The binder covers a helical surface on NIPSNAP, a protein from Enterobacterales, where nonpolar side chains lie among acidic ones. It is a nanobody of 113 residues. Every structure and every binding outcome described here comes from computation, not from experiment.

Target sequence, possibly a single domain: MKTVEILQYILRKGTGAAFHAIMQDISVPLHQQHGIDVVSFGNSLHDPDCYYLMRAFDNPESMATVLDSFYASADWRNGPREEIIHSIETKQ

Starting binder: QVQLQESGGGLVQPGGSLRLSCAASGTTVSINTMGWYRQAPGKERELVASIFKKGATLYAESVEGRFTISRDNVKNTLYLQMNSLKPEDTAMYYCRDLNANSWGQGTQVTVSS

Computed backbone of the complex, before any changes:
């Protein structure tokens, strides 16, 4: 039984392609290095500034622990965090 | 209007070193997320090194310990120092500004005895 987190980001206008480049080549591989299963990610077909991220975890407790560890990591905080957060206008 | 121009590629023996340069205009290398990619014949382009806005760096496992990404704010230039080169490092190397989603035209690195 897996816990799946589904996130939708509304990005700052015109930033969708740059956001995806960082997600695809930096942020997603970094997730994987930290043991996080990124099931799906990408820009919306109809709005490149609308972005989806789907991550899977063993259970809700593991999800909280793994995400806390990941977001506290130096690789995240000193790497893609600032660009990722700056691009996001709305998170669901 | 972002322009990225790589140089410094060439033919080198296994175990040798090269330093690639990427001269940038229309963008500021020191405040952007920059990356070096490579594409070997018949393979997909892959990220080998990145440097973030605050200066931290990440490397692909295949080059970690051998390659060093850096930048010079005065010259607005990105570098890739490649040491202990292997035949597997043979590829076209590309500079990318990930914020501008802009690519250079590439410089060839060939590692052969």
């Amino acid at each position: 039984m897996k816990t799946v987190e589904i996130l939708q980001y509304i990005l700052r206008k015109g930033t969708g392609a740059a956001f995806h480049a960082i997600m695809q080549d930096i942020s997603v591989p970094l997730h994987q290095q930290h043991g996080i299963d990124v099931v799906s990610f990408g820009n919306s077909l109809h709005d490149p500034d609308c972005y989806y991220l789907m991550r899977a975890f063993d259970n809700p407790e593991s999800m909280a622990t793994v995400l806390d560890s990941f977001y506290a990591s130096a690789d995240w905080r000193n790497g893609p965090r600032e660009e990722i957060i700056h691009s996001i206008e709305t998170k669901q | 209007q972002v322009q990225l121009q790589e140089s410094g590629g060439g033919l080198v023996q296994p175990g040798g070193s090269l330093r690639l340069s990427c001269a940038a205009s229309g963008t500021t290398v020191s405040i952007n997320t920059m990356g070096w990619y490579r594409q070997a014949p018949g393979k997909e382009r892959e990220l080998v090194a990145s440097i973030f806005k605050k200066g931290a760096t990440l490397y692909a496992e295949s080059v970690e310990g051998r390659f060093t990404i850096s930048r010079d704010n005065v010259k607005n230039t990105l570098y890739l120092q490649m040491n202990s080169l292997k035949p597997e490092d043979t590829a076209m190397y590309y500079c990318r500004d990930l914020n501008a989603n802009s690519w250079g035209q590439g410089t060839q690195v060939t590692v052969s005895s």

Numbering is sequential along each chain and follows no antibody scheme. At the start, the binder's Tyr37 and Leu47 (framework) and Arg96 (CDR3) gather around the target's Asp25. CDR2 reaches target Ile26, Leu30, Asn78, Gly79, Pro80, Glu82 and Glu83, while CDR3 also meets Ala21, Ile22 and Glu83. In each step, a script makes substitutions in the running best, and the variant is compared with that design.

## Step 1: K53R and L58R

Both substitutions fall in the binder's CDR2, where Lys53 forms a salt bridge with target Glu83 and Leu58 rests against target Leu30. Together they strengthen predicted binding, and the variant becomes the running best.

Arg53 pairs with Glu82 instead of Glu83. Arg58 trades the nonpolar contact for a hydrogen bond to Gln33 and a salt bridge with Asp75. Its long, positively charged side chain seems well suited to these polar partners, though this step cannot divide the credit between the two substitutions.

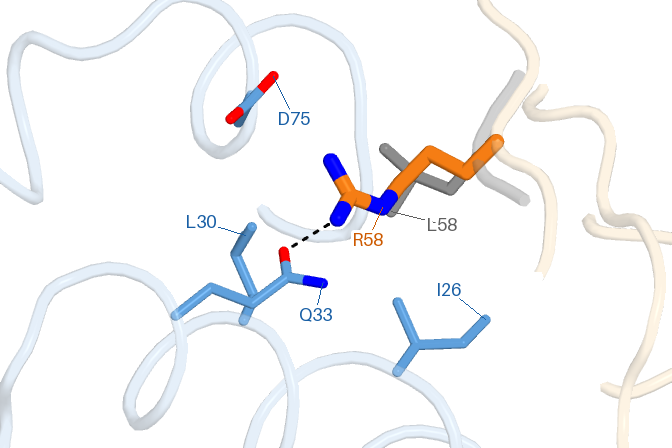
L58R near target Ile26, Leu30, Gln33 and Asp75, with the old side chain gray, the new one orange and target residues blue. In every panel, a dashed line is a polar contact in that particular model; the text goes by what most predictions agree on, which may be fewer bonds.

## Step 2: N99T

Asn99, in the binder's CDR3, hydrogen-bonds to target Glu83. The N99T variant is expected to bind more tightly than the running best, and takes its place.

Thr99 keeps the hydrogen bond and also packs against Glu83. In CDR1, binder Thr33 picks up a contact with target Ile22 and its own hydrogen bond to Glu83. The compact, branched threonine may let both loops settle closer to the target.

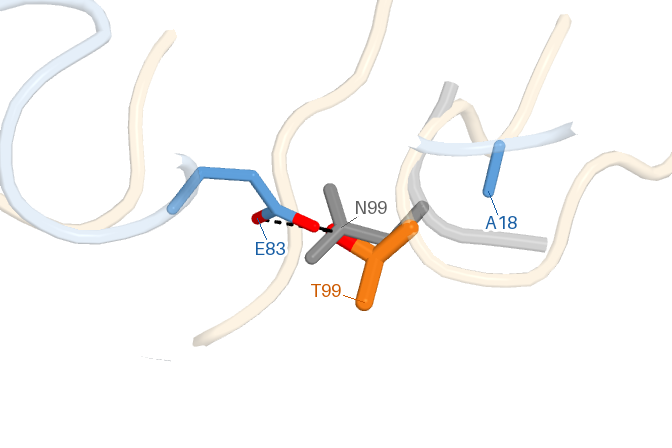
N99T with target Ala18 and Glu83.

## Step 3: T99Y

Binder Thr99, which both packs against and hydrogen-bonds to target Glu83, becomes tyrosine. Following T99Y, the complex shows impaired binding in the prediction, so threonine stays.

Tyr99 still leans on Glu83 but makes no hydrogen bond to it. A backbone hydrogen bond from binder Thr33 to Glu83 and a contact between binder Leu98 and target Ile26 appear without making up the difference. The ring is probably too bulky to sit well here.

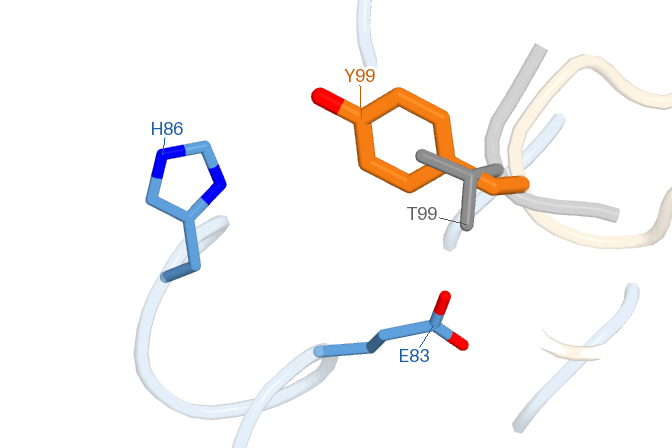
T99Y with target Glu83 and His86.

## Step 4: F52H and L98F

In the binder, Phe52 of CDR2 lies against target Ile26, Gly79 and Pro80, and Leu98 of CDR3 touches target Ile22. Replacing them with histidine and phenylalanine sharply impairs predicted binding, and neither substitution is kept.

The variant cannot be placed on the target with confidence, so there are no new contacts to read. A smaller, more polar ring may suit the nonpolar patch under position 52 poorly, but L98F could also contribute.

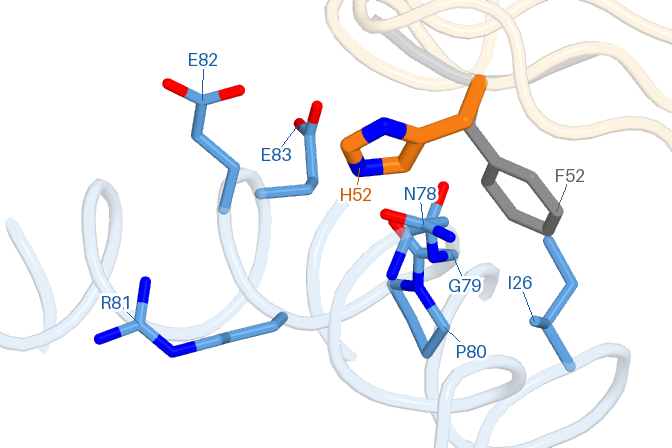
F52H, with the variant overlaid on the earlier design's pose, near target Ile26 and the stretch from Asn78 to Glu83.

## Step 5: T33I

Thr33, in the binder's CDR1, touches target Ile22 and hydrogen-bonds to target Glu83. The computed verdict on T33I is an improved binder, which becomes the running best.

Ile33 packs against both Ile22 and Glu83, and binder Leu98 gains a contact with Ile26. Glu83 loses its hydrogen bonds from binder positions 33 and 99. Added nonpolar packing apparently outweighs them, perhaps because hydrogen bonds near the solvent gain little over those that water already supplies.

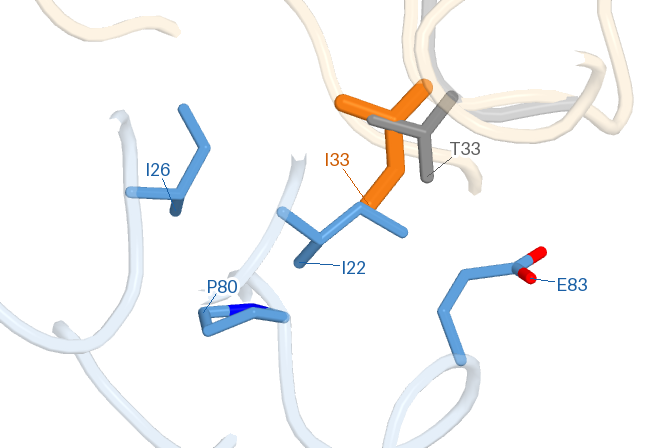
T33I with target Ile22, Ile26, Pro80 and Glu83.

## Step 6: I33N and L98Y

Binder Ile33 sits against target Ile22 and Glu83, and binder Leu98 against target Ile26. Changing them to asparagine and tyrosine makes for a much worse predicted binder, and the running best stands.

Asn33 hydrogen-bonds to Glu83 but leaves Ile22, while Tyr98 spreads over Ala21, Ile22 and Ile26. Binder Lys54 gains a salt bridge with Glu82, and binder Tyr37 stops packing on Asp25. Lost nonpolar contact at position 33 would fit step 5, although the tyrosine may also disturb the fit.

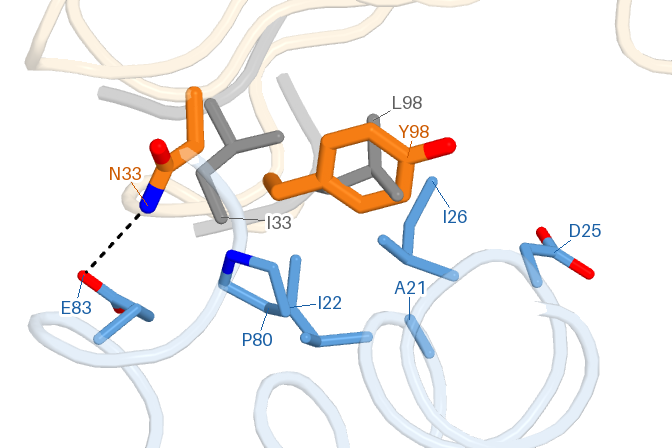
L98Y and I33N with target Ala21, Ile22, Asp25, Ile26, Pro80 and Glu83.

## Step 7: I31R and R53P

Ile31 in the binder's CDR1 only grazes target Glu83, while Arg53 in CDR2 forms a salt bridge with target Glu82. I31R with R53P strengthens modelled binding, and both are carried forward.

Neither new residue holds a lasting contact with the target, so the contacts do not explain the gain. Proline might stiffen CDR2, or arginine might be drawn to the acidic surface from a distance. In this pairing, at least, the salt bridge from position 53 is dispensable.

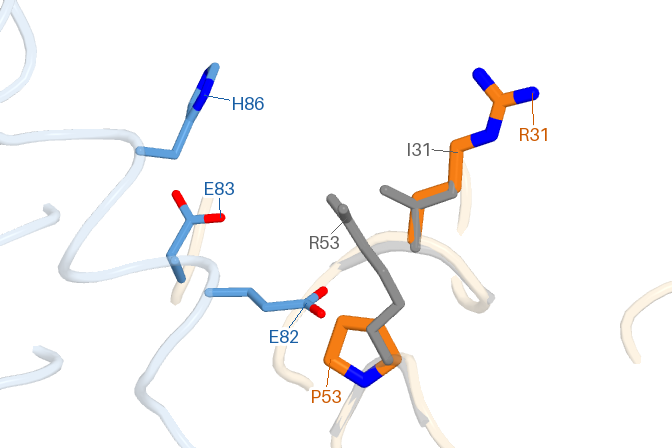
R53P and I31R near target Glu82, Glu83 and His86.

## Step 8: F52V

Binder Phe52, which spans target Ile26, Gly79 and Pro80, becomes valine. The F52V variant is likely to bind far less tightly than the running best and is set aside.

Val52 reaches only Gly79. Elsewhere, binder Ala56 loses Asn78, Arg58 loses its salt bridge with Asp75, and Thr99 comes off Glu83. Glycine has no side chain and leaves room for a flat ring to lie close to the helix. Valine seems too short to fill that space, and the surrounding interface loosens.

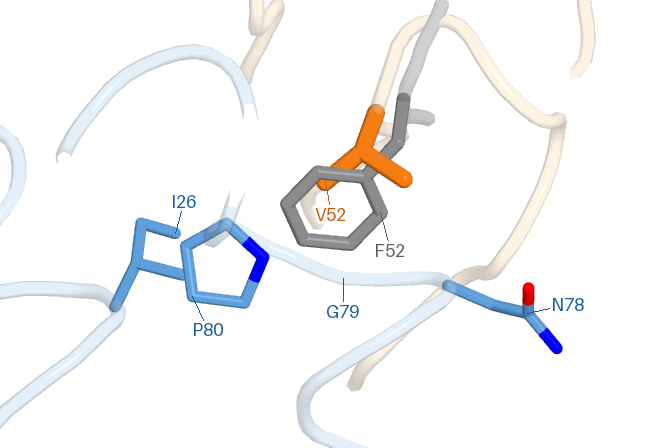
F52V with target Ile26, Asn78, Gly79 and Pro80.

## Step 9: T28I and F52Y

Thr28 in the binder's CDR1 has no persistent target contact, and Phe52 covers target Ile26, Gly79 and Pro80. Following T28I and F52Y, the modelled complex shows impaired binding, and both are dropped.

Ile28 also stays clear of the target, and Tyr52 touches the same residues as phenylalanine, so the contacts give no explanation. The added hydroxyl may be awkward on a nonpolar patch, but an indirect effect of T28I cannot be excluded.

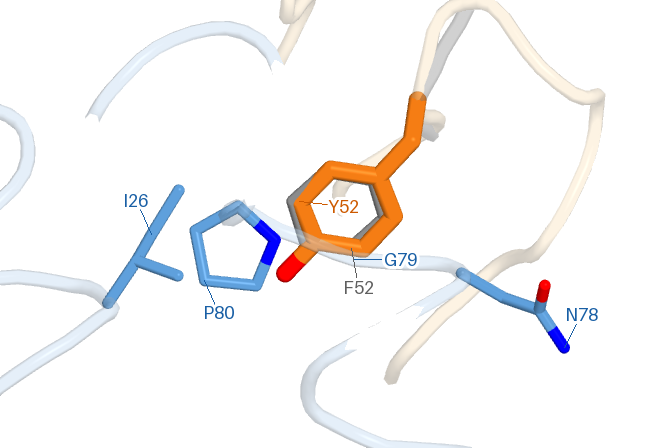
F52Y with target Ile26, Asn78, Gly79 and Pro80.

## Step 10: N101K

Asn101, in the binder's CDR3, rests on target Ala18. N101K impairs predicted binding, so asparagine is retained.

Lys101 extends over both Ala17 and Ala18 but forms no salt bridge. Although the target surface is acidic elsewhere, these alanines offer nothing to a positive charge, and confining a long, flexible side chain there may cost more than the extra contact returns.

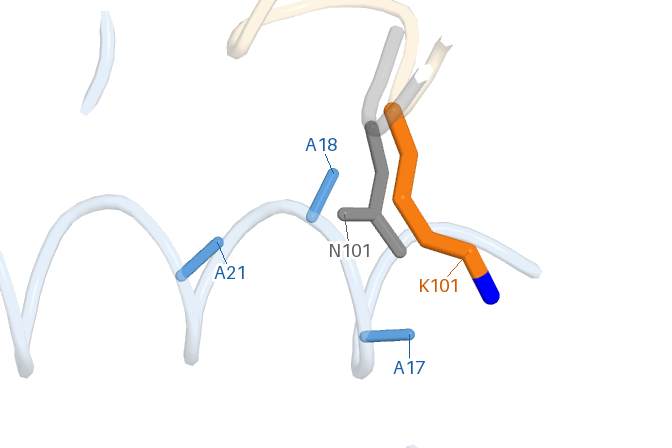
N101K with target Ala17, Ala18 and Ala21.

## Step 11: I33G and F52V

Binder Ile33 contacts target Ile22 and Glu83, and binder Phe52 contacts target Ile26, Gly79 and Pro80. With glycine and valine in their places, the computed verdict is a severely impaired binder, which is not kept.

No reliable placement on the target emerges. F52V alone is already very costly in step 8. Removing the side chain at position 33 plausibly strips away more nonpolar packing, but its share is unknown.

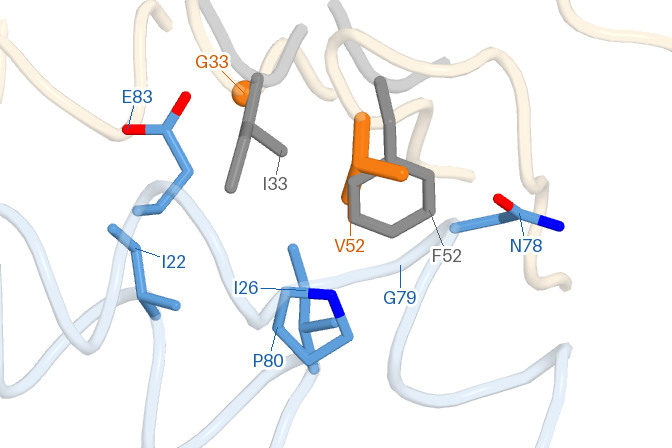
F52V and I33G with target Ile22, Ile26, Asn78, Gly79, Pro80 and Glu83.

## Step 12: T99N

Binder Thr99, now packing on target Glu83 without a hydrogen bond, reverts to the starting asparagine. Against the target, T99N makes for an essentially unchanged binder in the prediction, and the running best keeps threonine.

Asn99 only brushes Ala18, Ile22 and Glu83. Threonine's advantage in step 2 seems to depend on its surroundings. It came with new contacts from binder Thr33, and may matter less now that Ile33 packs there itself.

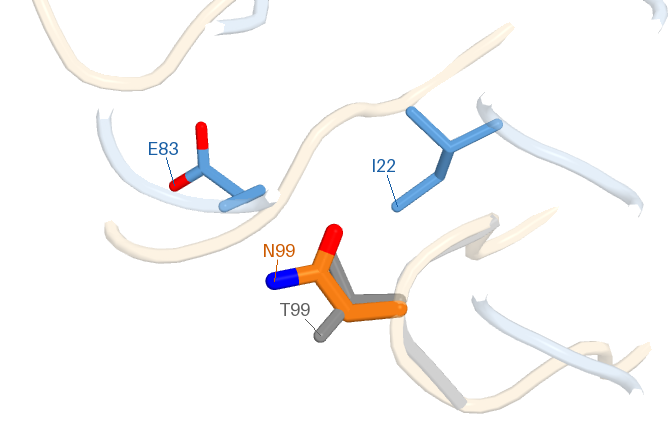
T99N with target Ile22 and Glu83.

## Step 13: N32S and L98F

Asn32 in the binder's CDR1 makes no consistent target contact, while Leu98 lies on target Ile22 and Ile26. N32S with L98F leaves predicted binding about as it is, and the running best is unchanged.

Ser32 likewise stays off the target. Phe98 keeps both isoleucines and adds Ala21 and Asp25, a wider footprint with no evident benefit. Position 98 appears to tolerate this ring, which points toward F52H as the larger problem in step 4.

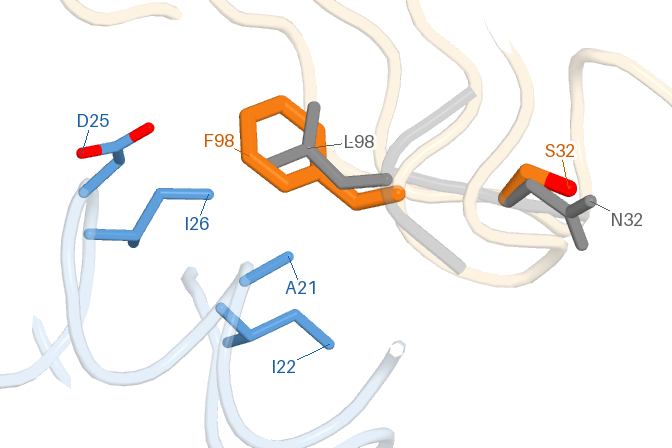
L98F and N32S with target Ala21, Ile22, Asp25 and Ile26.

## Step 14: F52W

Binder Phe52, on target Ile26, Gly79 and Pro80, becomes tryptophan. The F52W variant is expected to bind much more weakly than the running best and is discarded.

Trp52 keeps those contacts and adds Asn78, so lost contact is not the cause. The larger double ring may crowd the site or hold the surfaces slightly apart. Taken with valine's result, this suggests a narrow size preference.

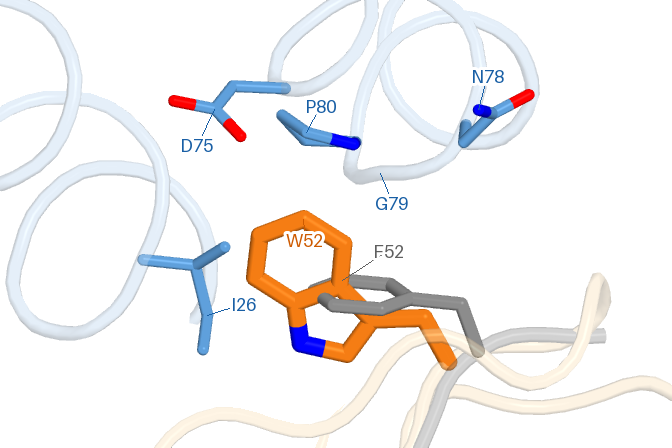
F52W with target Ile26, Asp75, Asn78, Gly79 and Pro80.

## Step 15: R58Y

Binder Arg58 hydrogen-bonds to target Gln33 and forms a salt bridge with target Asp75. Following R58Y, the complex shows weaker computed binding, so arginine stays.

Tyr58 finds no stable partner, and binder Leu47 loses its contact with Asp25. A neutral, rigid ring probably cannot reproduce arginine's charge and reach. This single substitution supports the idea that Arg58 contributes to the gain in step 1.

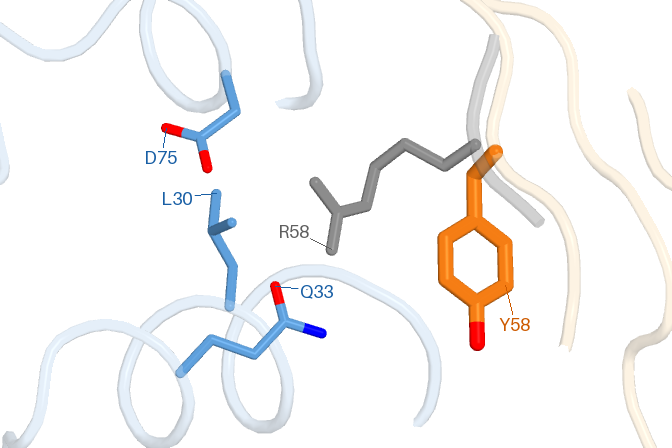
R58Y with target Leu30, Gln33 and Asp75.

## Step 16: F52I and R58K

In the binder's CDR2, Phe52 covers target Ile26, Gly79 and Pro80, and Arg58 links target Gln33 and Asp75. F52I with R58K greatly impairs predicted binding, and neither is adopted.

The variant has no trustworthy bound arrangement. Isoleucine lacks a flat ring, and lysine keeps the charge but has less reach and fewer hydrogen-bond donors than arginine. Either could matter, and their effects cannot be separated.

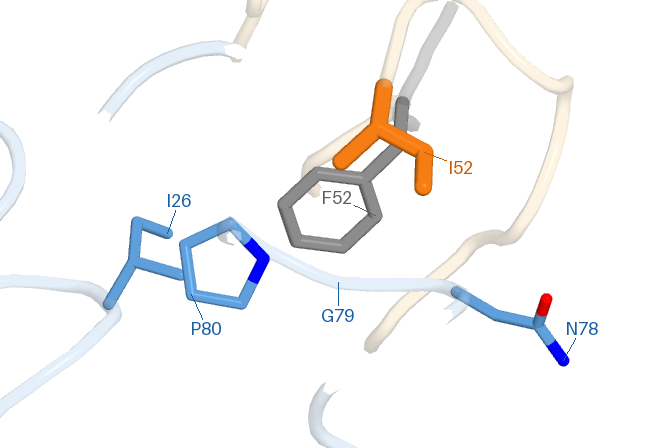
F52I with target Ile26, Asn78, Gly79 and Pro80.

## What this target wants from a binder

The overall best is the design from step 7, carrying I31R, T33I, R53P, L58R and N99T. It is predicted to bind far better than the starting binder, with a confidently modelled interface.

Final binder: QVQLQESGGGLVQPGGSLRLSCAASGTTVSRNIMGWYRQAPGKERELVASIFPKGATRYAESVEGRFTISRDNVKNTLYLQMNSLKPEDTAMYYCRDLTANSWGQGTQVTVSS

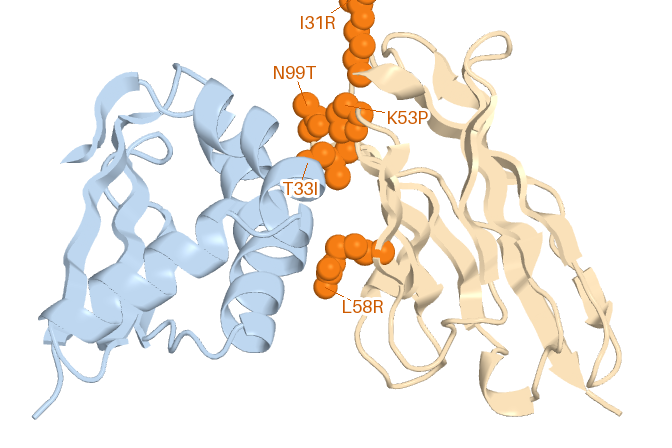
The final complex, with the target pale blue, the binder pale orange and side chains that differ from the start as orange spheres.

The predictions favor a closely fitted nonpolar center with polar partners around it. Binder position 52 wants phenylalanine over target Ile26, Gly79 and Pro80, since every variant that replaces it fares worse. Position 33 favors nonpolar isoleucine against target Ile22 and Glu83, and position 98 accepts leucine or, apparently, phenylalanine over Ile22 and Ile26. At position 58, arginine is preferred for reaching target Gln33 and Asp75.

Binder Tyr37, Leu47 and Arg96 meet target Asp25, and Ala56 meets Asn78, in both the starting and final designs, but none is tested by substitution. Position 99 does well with compact threonine or asparagine. Arg31 and Pro53 help as a pair, for reasons that remain unclear.

The predictions argue against a smaller or larger side chain at 52, polar substitutes at 33, tyrosine at 58 or 99, and lysine at 101 beside the target's alanines. They reward fit more consistently than additional contacts.